Q: How does a small helical binder hold on to a site where greasy methionines and prolines lie among hydroxyl groups and positive charges?

A: It has to cover the nonpolar patches without leaving polar groups short of partners. Here the site belongs to a copper transporter from Burkholderiaceae, possibly a single domain of it, and the binder has 67 residues. All the structures and binding effects we discuss are computed, not measured.

Q: The target sequence is: MKRSISTSLLFALLALQAPATFAASTVQADACWIRTMPATVPSSGYFTLKNDGDKPATLTSIDTPAFGMAMIHETQTAGSTAKMVHVDAVDVPAHGTVTFKPKSYHVMLEEPRQPVAPGAKVPFRLHFADGSTVSVTCDAKAPSYAGQ

The starting binder is: GDEEEFEEEMEEMAEFLKDVPPESLVEFLREFMKSVPPEEVEELIRKFPPEQREALMRVFREYLRER

In silico complex, binder last:
């Protein structure tokens, strides 16, 4: 007579619940503003990028519902001459900061979909080479605004 | 110092606007003059090519006369 009372230790399968995390960018964008111009004149956009990650991040494009075209340019100054050049990508070093400001990088904004008045809030979407996207809300400023 | 920074800002603005049609430049200037000291407006105008500069200077003088 064999009665095996199998005390099955219920090994509770600890369900490995990995939280469903969507990959968030390690880059923050802030201090976004637009020098807004009359509709027939290009506007310009400026912001600061801070990379809190351990790897470089590469900004490749920008879009916004307010404008049909957004392109990155850099101002190169030599003596009393200024030249604006198209830039395909902006690298933000690991733990680094890149500031878009007058005399540096800027976003050239063309084909406004509707008038953008000073005081308006304009969303930007910043696209990075790794496929991540960062959103920032930009403050529209008058043509004479110099930034800080 | 500050004079070099101002000069660079005026050159950057003129370079940014270099391909803008003359009628749009006049429109821009009217908005710009509302919040910018006259001496800074005149400095910006001097950064434009001669043919554009003459049109902009005419608008600027009319604005000053009305004030």
């Amino acid at each position: 007579m064999k009665r095996s009372i199998s005390t099955s230790l219920l090994f509770a399968l600890l369900a490995l619940q990995a939280p469903a995390t969507f990959a968030a960018s390690t880059v923050q964008a802030d201090a976004c503003w637009i020098r807004t111009m009359p509709a027939t004149v290009p506007s310009s956009g400026y912001f600061t990028l801070k990379n809190d990650g351990d790897k470089p991040a590469t900004l490749t494009s920008i879009d916004t519902p307010a404008f049909g075209m957004a392109m990155i340019h850099e101002t190169q100054t030599a003596g009393s001459t200024a030249k604006m050049v198209h830039v395909d990508a902006v690298d933000v070093p690991a733990h680094g900061t890149v500031t878009f400001k007058p005399k540096s990088y800027h976003v050239m904004l063309e084909e406004p979909r509707q008038p953008v008045a000073p005081g308006a809030k304009v969303p930007f979407r910043l696209h990075f080479a790794d496929g991540s996207t960062v959103s920032v809300t930009c403050d529209a400023k008058a043509p004479s605004y110099a930034g800080q | 110092g500050d004079e070099e920074e101002f000069e660079e800002e005026m050159e950057e603005m003129a370079e940014f606007l270099k391909d803008v049609p003359p009628e749009s430049l006049v429109e821009f200037l009217r908005e710009f003059m509302k919040s910018v000291p006259p001496e800074e407006v005149e400095e910006l105008i001097r950064k434009f090519p001669p043919e554009q500069r003459e049109a902009l200077m005419r608008v600027f003088r009319e604005y000053l006369r009305e004030r």

Each mutant is built on the best design so far, the parent, and compared with it. Binder Ser35, in helix 2, hydrogen-bonds to target Ser144. If we put aspartate in its place, do we lose predicted affinity?

A: No, we gain it, and this mutant becomes the parent. Asp35 only grazes target Ala142 and Ser144, so the contacts don't explain the gain.

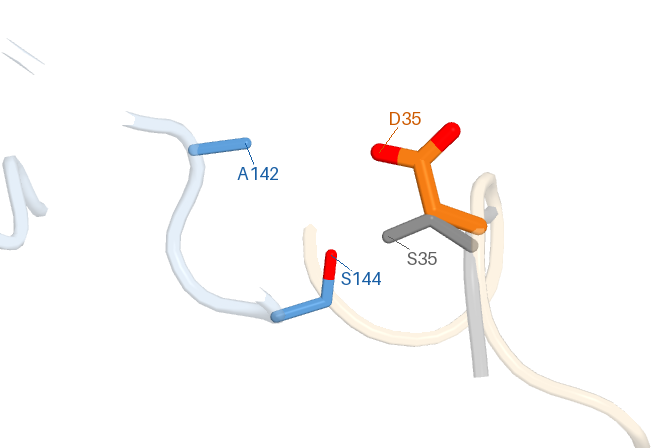
Aspartate in place of binder Ser35 near target Ala142 and Ser144, with the old side chain gray, the new one orange and target residues blue. Here and below, any dashes link polar atoms that lie close in one sampled model; the discussion ignores those that don't recur across predictions.

Q: Binder Glu27, also in helix 2, rests on target Pro38 and hydrogen-bonds to Thr40. Can you tell me whether asparagine there improves or worsens predicted binding?

A: It worsens it greatly, so Glu27 stays. The complex can no longer be modelled with confidence. Glutamate's reach or charge may matter, but there are no trustworthy new contacts to judge by.

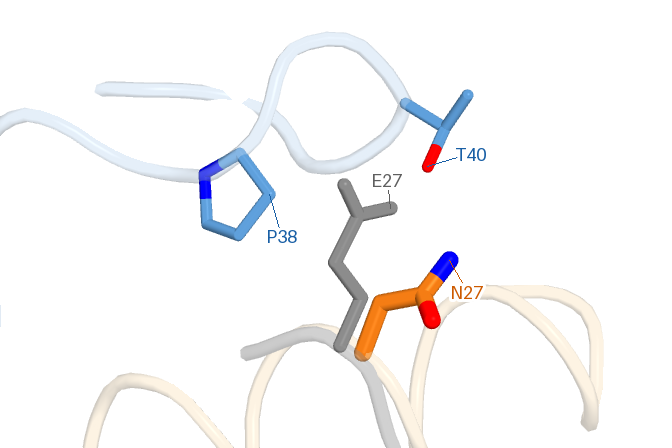
Asparagine in place of binder Glu27, with target Pro38 and Thr40.

Q: In helix 1, Glu12 touches target Thr75, Met84, Pro102 and Lys103, hydrogen-bonding to Thr75 and the Lys103 backbone. Glu15 lies against target Ala82, Lys83 and Met84. Would aspartate in place of Glu12, with isoleucine in place of Glu15, hurt the binder's grip?

A: No, it is predicted to improve it, and both swaps carry forward. Asp12 keeps only the Pro102 and Lys103 contacts, backbone bond included, while binder Glu11 takes over from Glu8 in a salt bridge to Lys103. Ile15 meets the same neighbors as before, plausibly suiting their nonpolar surfaces better, though either swap could be responsible.

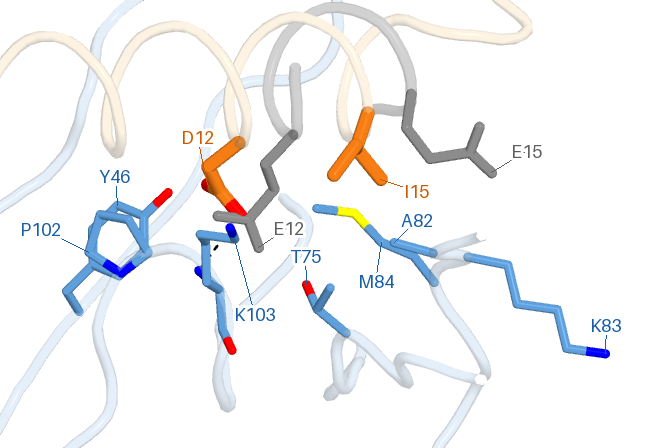
Aspartate and isoleucine in place of binder Glu12 and Glu15, with target residues including Ala82, Met84, Pro102 and Lys103.

Q: If asparagine replaced that Asp12, which sits on target Pro102 and Lys103, would the binder lose grip?

A: Yes, its modelled grip loosens, and the parent stands. Asn12 keeps Pro102 but loses Lys103, backbone bond and all. The two side chains are nearly the same size, which suggests that negative charge helps beside this lysine.

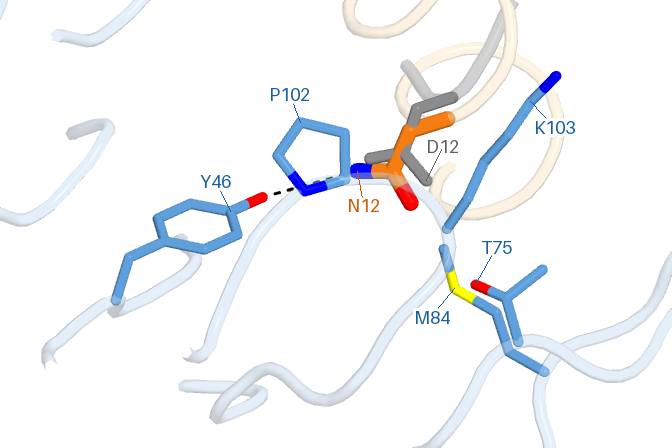
Asparagine in place of binder Asp12, with target residues including Pro102 and Lys103.

Q: Binder Glu9 forms a salt bridge with target Arg35, touches Pro102 and Ala146, and bonds to the Gly147 backbone. Met10 has no steady partner, and Ser24, in helix 2, hydrogen-bonds to target Thr40. With leucine in place of Glu9, alanine in place of Met10 and arginine in place of Ser24, do we lose affinity?

A: No, predicted affinity rises, and all three join the parent. Leu9 settles on target Ser144, Ala10 makes no lasting contact, and Arg24 bonds to Thr40 through its own backbone. Binder Leu17 gains target Met37 and Val41, Ile15 trades Met84 for Thr75, and Glu27 loses its Thr40 bond. Nonpolar packing may compensate for the lost polar contacts, but no single swap can take the credit.

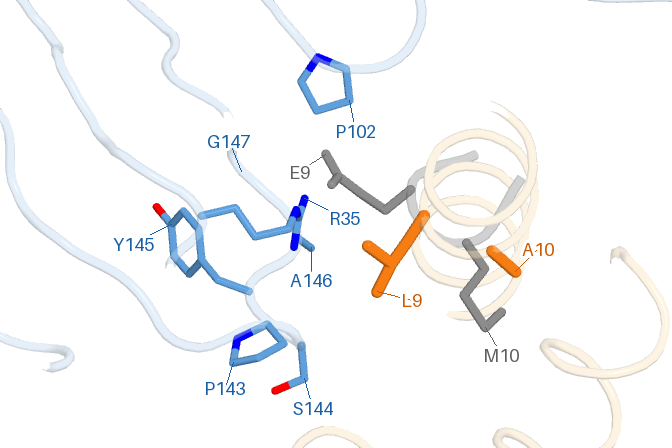
Leucine and alanine in place of binder Glu9 and Met10, with target residues including Arg35, Ser144 and Ala146.

Q: Binder Phe16, in helix 1, nestles among target Pro42, Ser43, Ser44, Met84, His106 and Met108. Glu8 just brushes target Lys103, and Asp12 holds Pro102 and Lys103. Does histidine in place of Phe16, with tyrosine in place of Glu8 and glutamate in place of Asp12, improve or worsen binding?

A: It worsens predicted binding, so none is kept. Tyr8 bonds to the target's Pro102 backbone, Glu12 to Tyr46, and His16 to the Pro42 backbone. However, His16 packs against only Pro42 and Met108, and the new hydrogen bonds may not repay that thinner coverage.

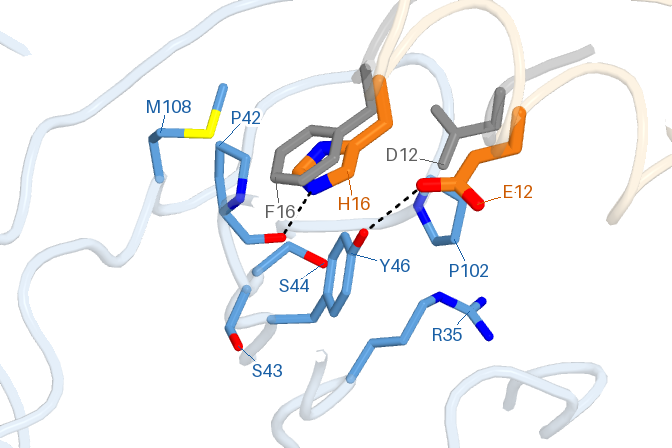
Histidine and glutamate in place of binder Phe16 and Asp12, with target residues including Pro42, Tyr46, Pro102 and Met108.

Q: Would arginine in place of Glu11, the binder's salt-bridge partner for target Lys103, hurt its grip?

A: Yes, it is expected to weaken binding, and Glu11 stays. Arg11 finds no steady partner, and binder Asp12 trades its backbone bond for a salt bridge to Lys103. A positive charge is probably unwelcome next to the lysine.

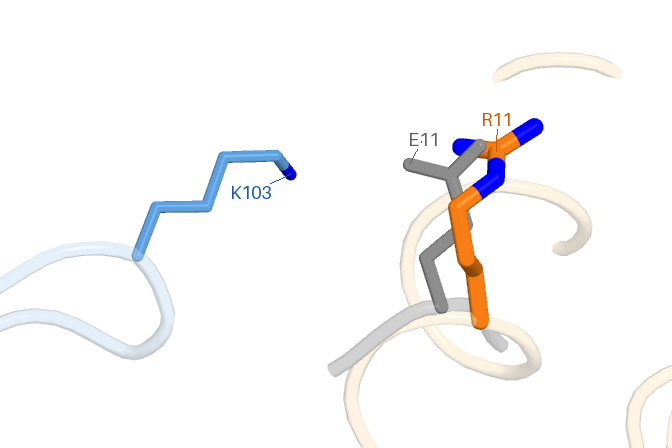
Arginine in place of binder Glu11, with target Lys103.

Q: Binder Phe60, in helix 4, has no steady contact with the target. If it became histidine, would the binder lose grip?

A: No, its predicted grip stays about the same, and the parent is retained. His60 is likewise off the interface, which probably explains the indifference.

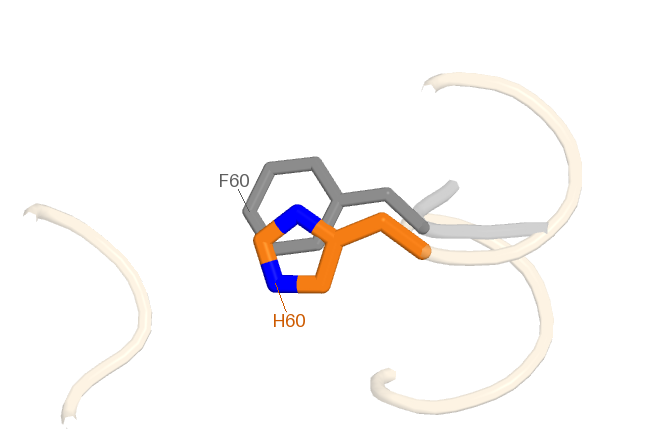
Histidine in place of binder Phe60, with no target residue close enough to draw.

Q: In helix 1, Leu9 touches target Ser144, Glu11 pairs with Lys103, and Leu17 covers Met37 and Val41. With valine in place of Leu9, lysine in place of Glu11 and methionine in place of Leu17, do we lose affinity?

A: Yes, predicted affinity falls sharply, and the mutant is dropped. Val9 moves to target Ala146 and Met17 keeps the old partners, but Lys11 hardly meets Lys103 and binder Asp12 loses its backbone bond. The charge reversal fits the arginine result, though the other swaps may add to the loss.

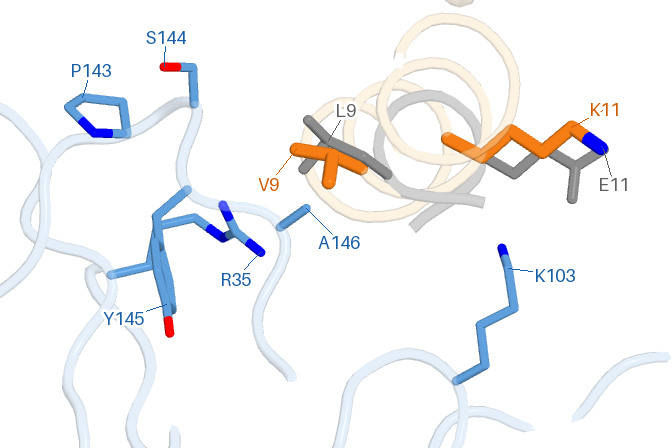
Valine and lysine in place of binder Leu9 and Glu11, with target residues including Lys103, Ser144 and Ala146.

Q: Binder Glu5 skims target Gln148, Phe16 fills its pocket by Met84 and Met108, and Arg24 holds Thr40. What do arginine in place of Glu5, serine in place of Phe16 and alanine in place of Arg24 do to binding?

A: They make it far worse in the prediction, so the parent stands. Arg5 bonds to the target backbone at Ala146 and Gln148, but Ser16 scarcely reaches Met84, and Ala24 only grazes Thr40 and Val41. The small side chains probably leave too much surface uncovered.

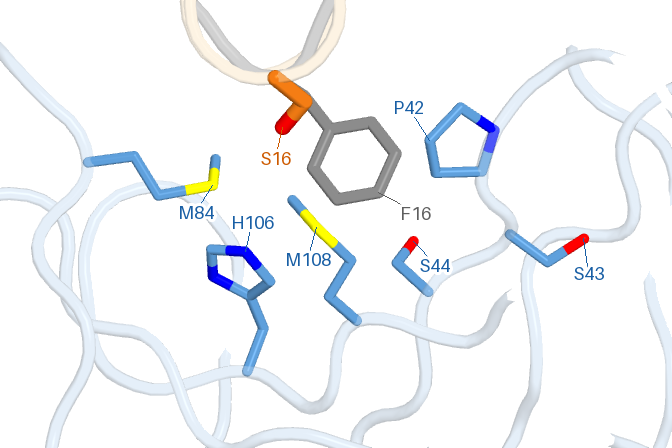
Serine in place of binder Phe16, with target residues including Pro42, Met84, His106 and Met108.

Q: Binder Leu9 lies on target Ser144, Asp12 on Pro102 and Lys103, and Leu17 on Met37 and Val41. Would phenylalanine in place of both leucines, with isoleucine in place of Asp12, hurt the grip?

A: Yes, modelled binding weakens greatly, and none carries forward. Phe9 adds target Arg35, and Phe17 keeps its neighbors. Ile12 still packs but makes no backbone bond, and binder Glu11 loses its salt bridge. Leaving Lys103 without these polar partners is a likely cost, though the larger rings may also contribute.

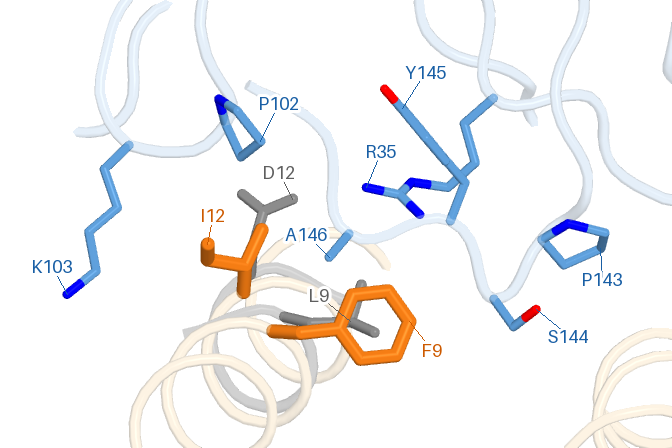
Isoleucine and phenylalanine in place of binder Asp12 and Leu9, with target residues including Arg35, Pro102, Lys103 and Ser144.

Q: If tryptophan replaced Glu11, the partner of target Lys103, and methionine replaced Phe16 in its pocket, would the binder lose grip?

A: Yes, its predicted grip loosens severely, and both swaps are discarded. Trp11 only brushes target Ala82 and Lys103, while Met16 reaches just Ser44 and Met84. The salt bridge is gone, and a flexible chain seems a poor substitute for a broad ring. Either could drive the loss.

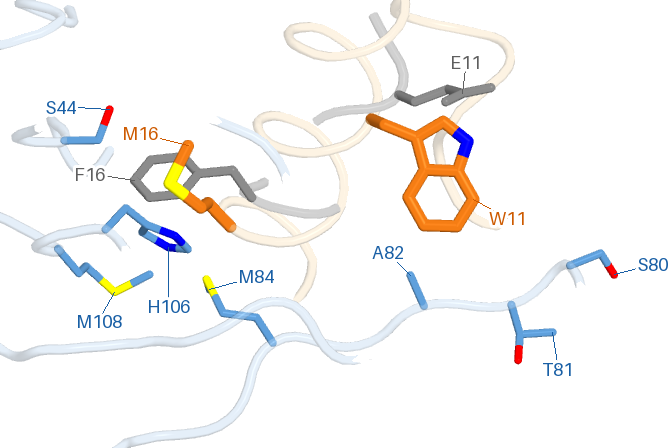
Methionine and tryptophan in place of binder Phe16 and Glu11, with target residues including Ser44, Ala82 and Met84.

Q: Binder Arg24 rests on target Thr40 and bonds to it through the binder's backbone. With asparagine in its place, do we lose affinity?

A: No, we gain predicted affinity, and this is the new parent. Asn24 keeps those contacts and adds a hydrogen bond to the Thr40 backbone. Its short amide appears well placed for this loop.

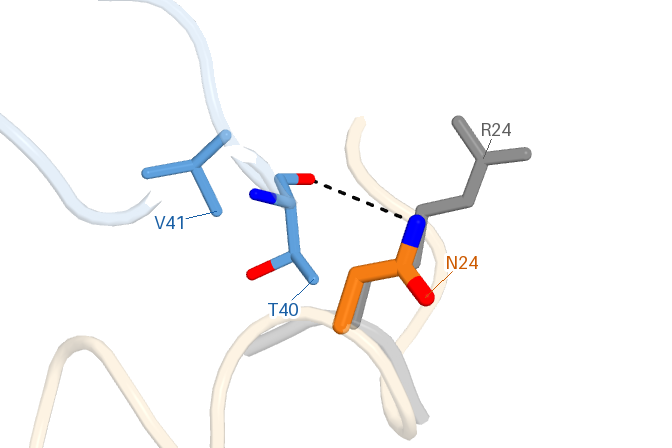
Asparagine in place of binder Arg24, with target Thr40 and Val41.

Q: Does glutamine in place of the pocket-filling Phe16 improve or worsen binding, when paired with alanine in place of Met33, a helix 2 residue with no steady target contact?

A: Computed binding worsens, so neither stays. Ala33 remains off the interface, Gln16 touches only target Met84, and binder Asn24 loses its added bond. Losing the ring is the likelier cause, although Met33 could help support the binder's fold.

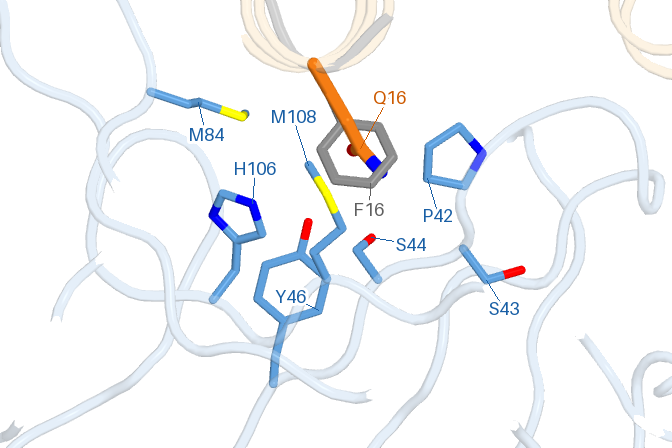
Glutamine in place of binder Phe16, with target residues including Pro42, Met84, His106 and Met108.

Q: Binder Met13 leans on target Arg35, while Lys47 in helix 3 and Ala55 in helix 4 have no steady target partners. Would isoleucine in place of Met13, tyrosine in place of Lys47 and valine in place of Ala55 hurt the grip?

A: No, they are predicted to improve it, and all are kept. Ile13 only skims target Arg35 and Pro143, and Tyr47 and Val55 stay off the interface. Binder Glu11 now also packs against target Lys103, Asp12 exchanges its backbone bond for a salt bridge to it, and Leu17 loses Met37. These contacts offer no clear explanation.

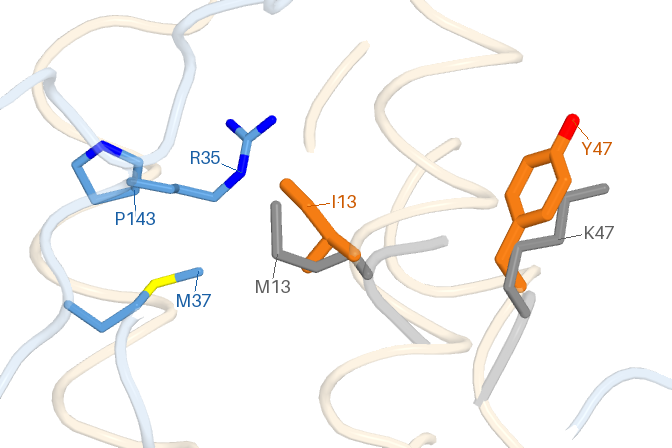
Isoleucine and tyrosine in place of binder Met13 and Lys47, with target Arg35, Met37 and Pro143.

Q: Binder Leu9 touches target Ser144, Asp12 holds Pro102 and Lys103, and Glu27 rests on Pro38. With methionine in place of Leu9, leucine in place of Asp12 and aspartate in place of Glu27, would the binder lose grip?

A: Yes, its modelled grip loosens greatly, and the parent stands. The binder shifts position, putting Met9 on target Arg35, Met37 and Pro143, and Leu12 on Met84. Asp27 has no steady partner. Losing the acid at 12 and shortening residue 27 both echo earlier losses, but their shares can't be separated.

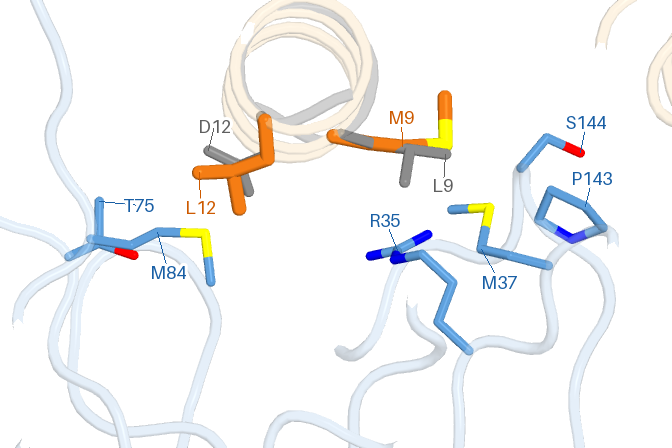
Methionine and leucine in place of binder Leu9 and Asp12, with the old binder laid onto the new pose and target residues including Arg35, Met37, Met84 and Pro143.

Q: Which design is best overall?

A: The mutant that brought in Ile13, Tyr47 and Val55. It is predicted to bind far better than the start, and its interface is modelled with confidence.

Its sequence is: GDEEEFEELAEDIAIFLKDVPPENLVEFLREFMKDVPPEEVEELIRYFPPEQREVLMRVFREYLRER

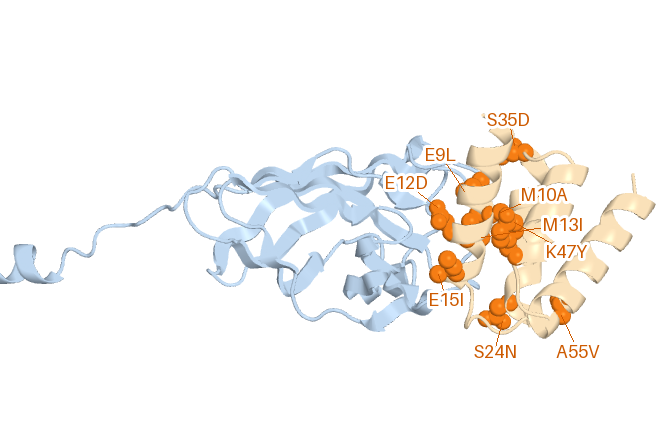
The final complex, with the target pale blue, the binder pale orange and side chains that differ from the start as orange spheres.

Q: So what does this target want from a binder?

A: The predictions favor phenylalanine at binder position 16, among target Pro42, Met84, His106 and Met108. Every mutant replacing it fares worse, though each carries other swaps too. They also favor Glu11 and Asp12 beside target Lys103, asparagine at 24 for the Thr40 backbone, and glutamate at 27 against Pro38. Aspartate beats serine at 35 for unclear reasons.

Nonpolar side chains complete the modelled interface: binder Leu9 and Phe32 near target Ser144, Ile15 on Ala82, Leu17 and Val20 on Val41, and Phe28 on Met37 and Pro38. None of these is tested alone. The predictions argue against positive charge at 11, an uncharged residue at 12, a shorter side chain at 27, and giving up the phenyl ring at 16.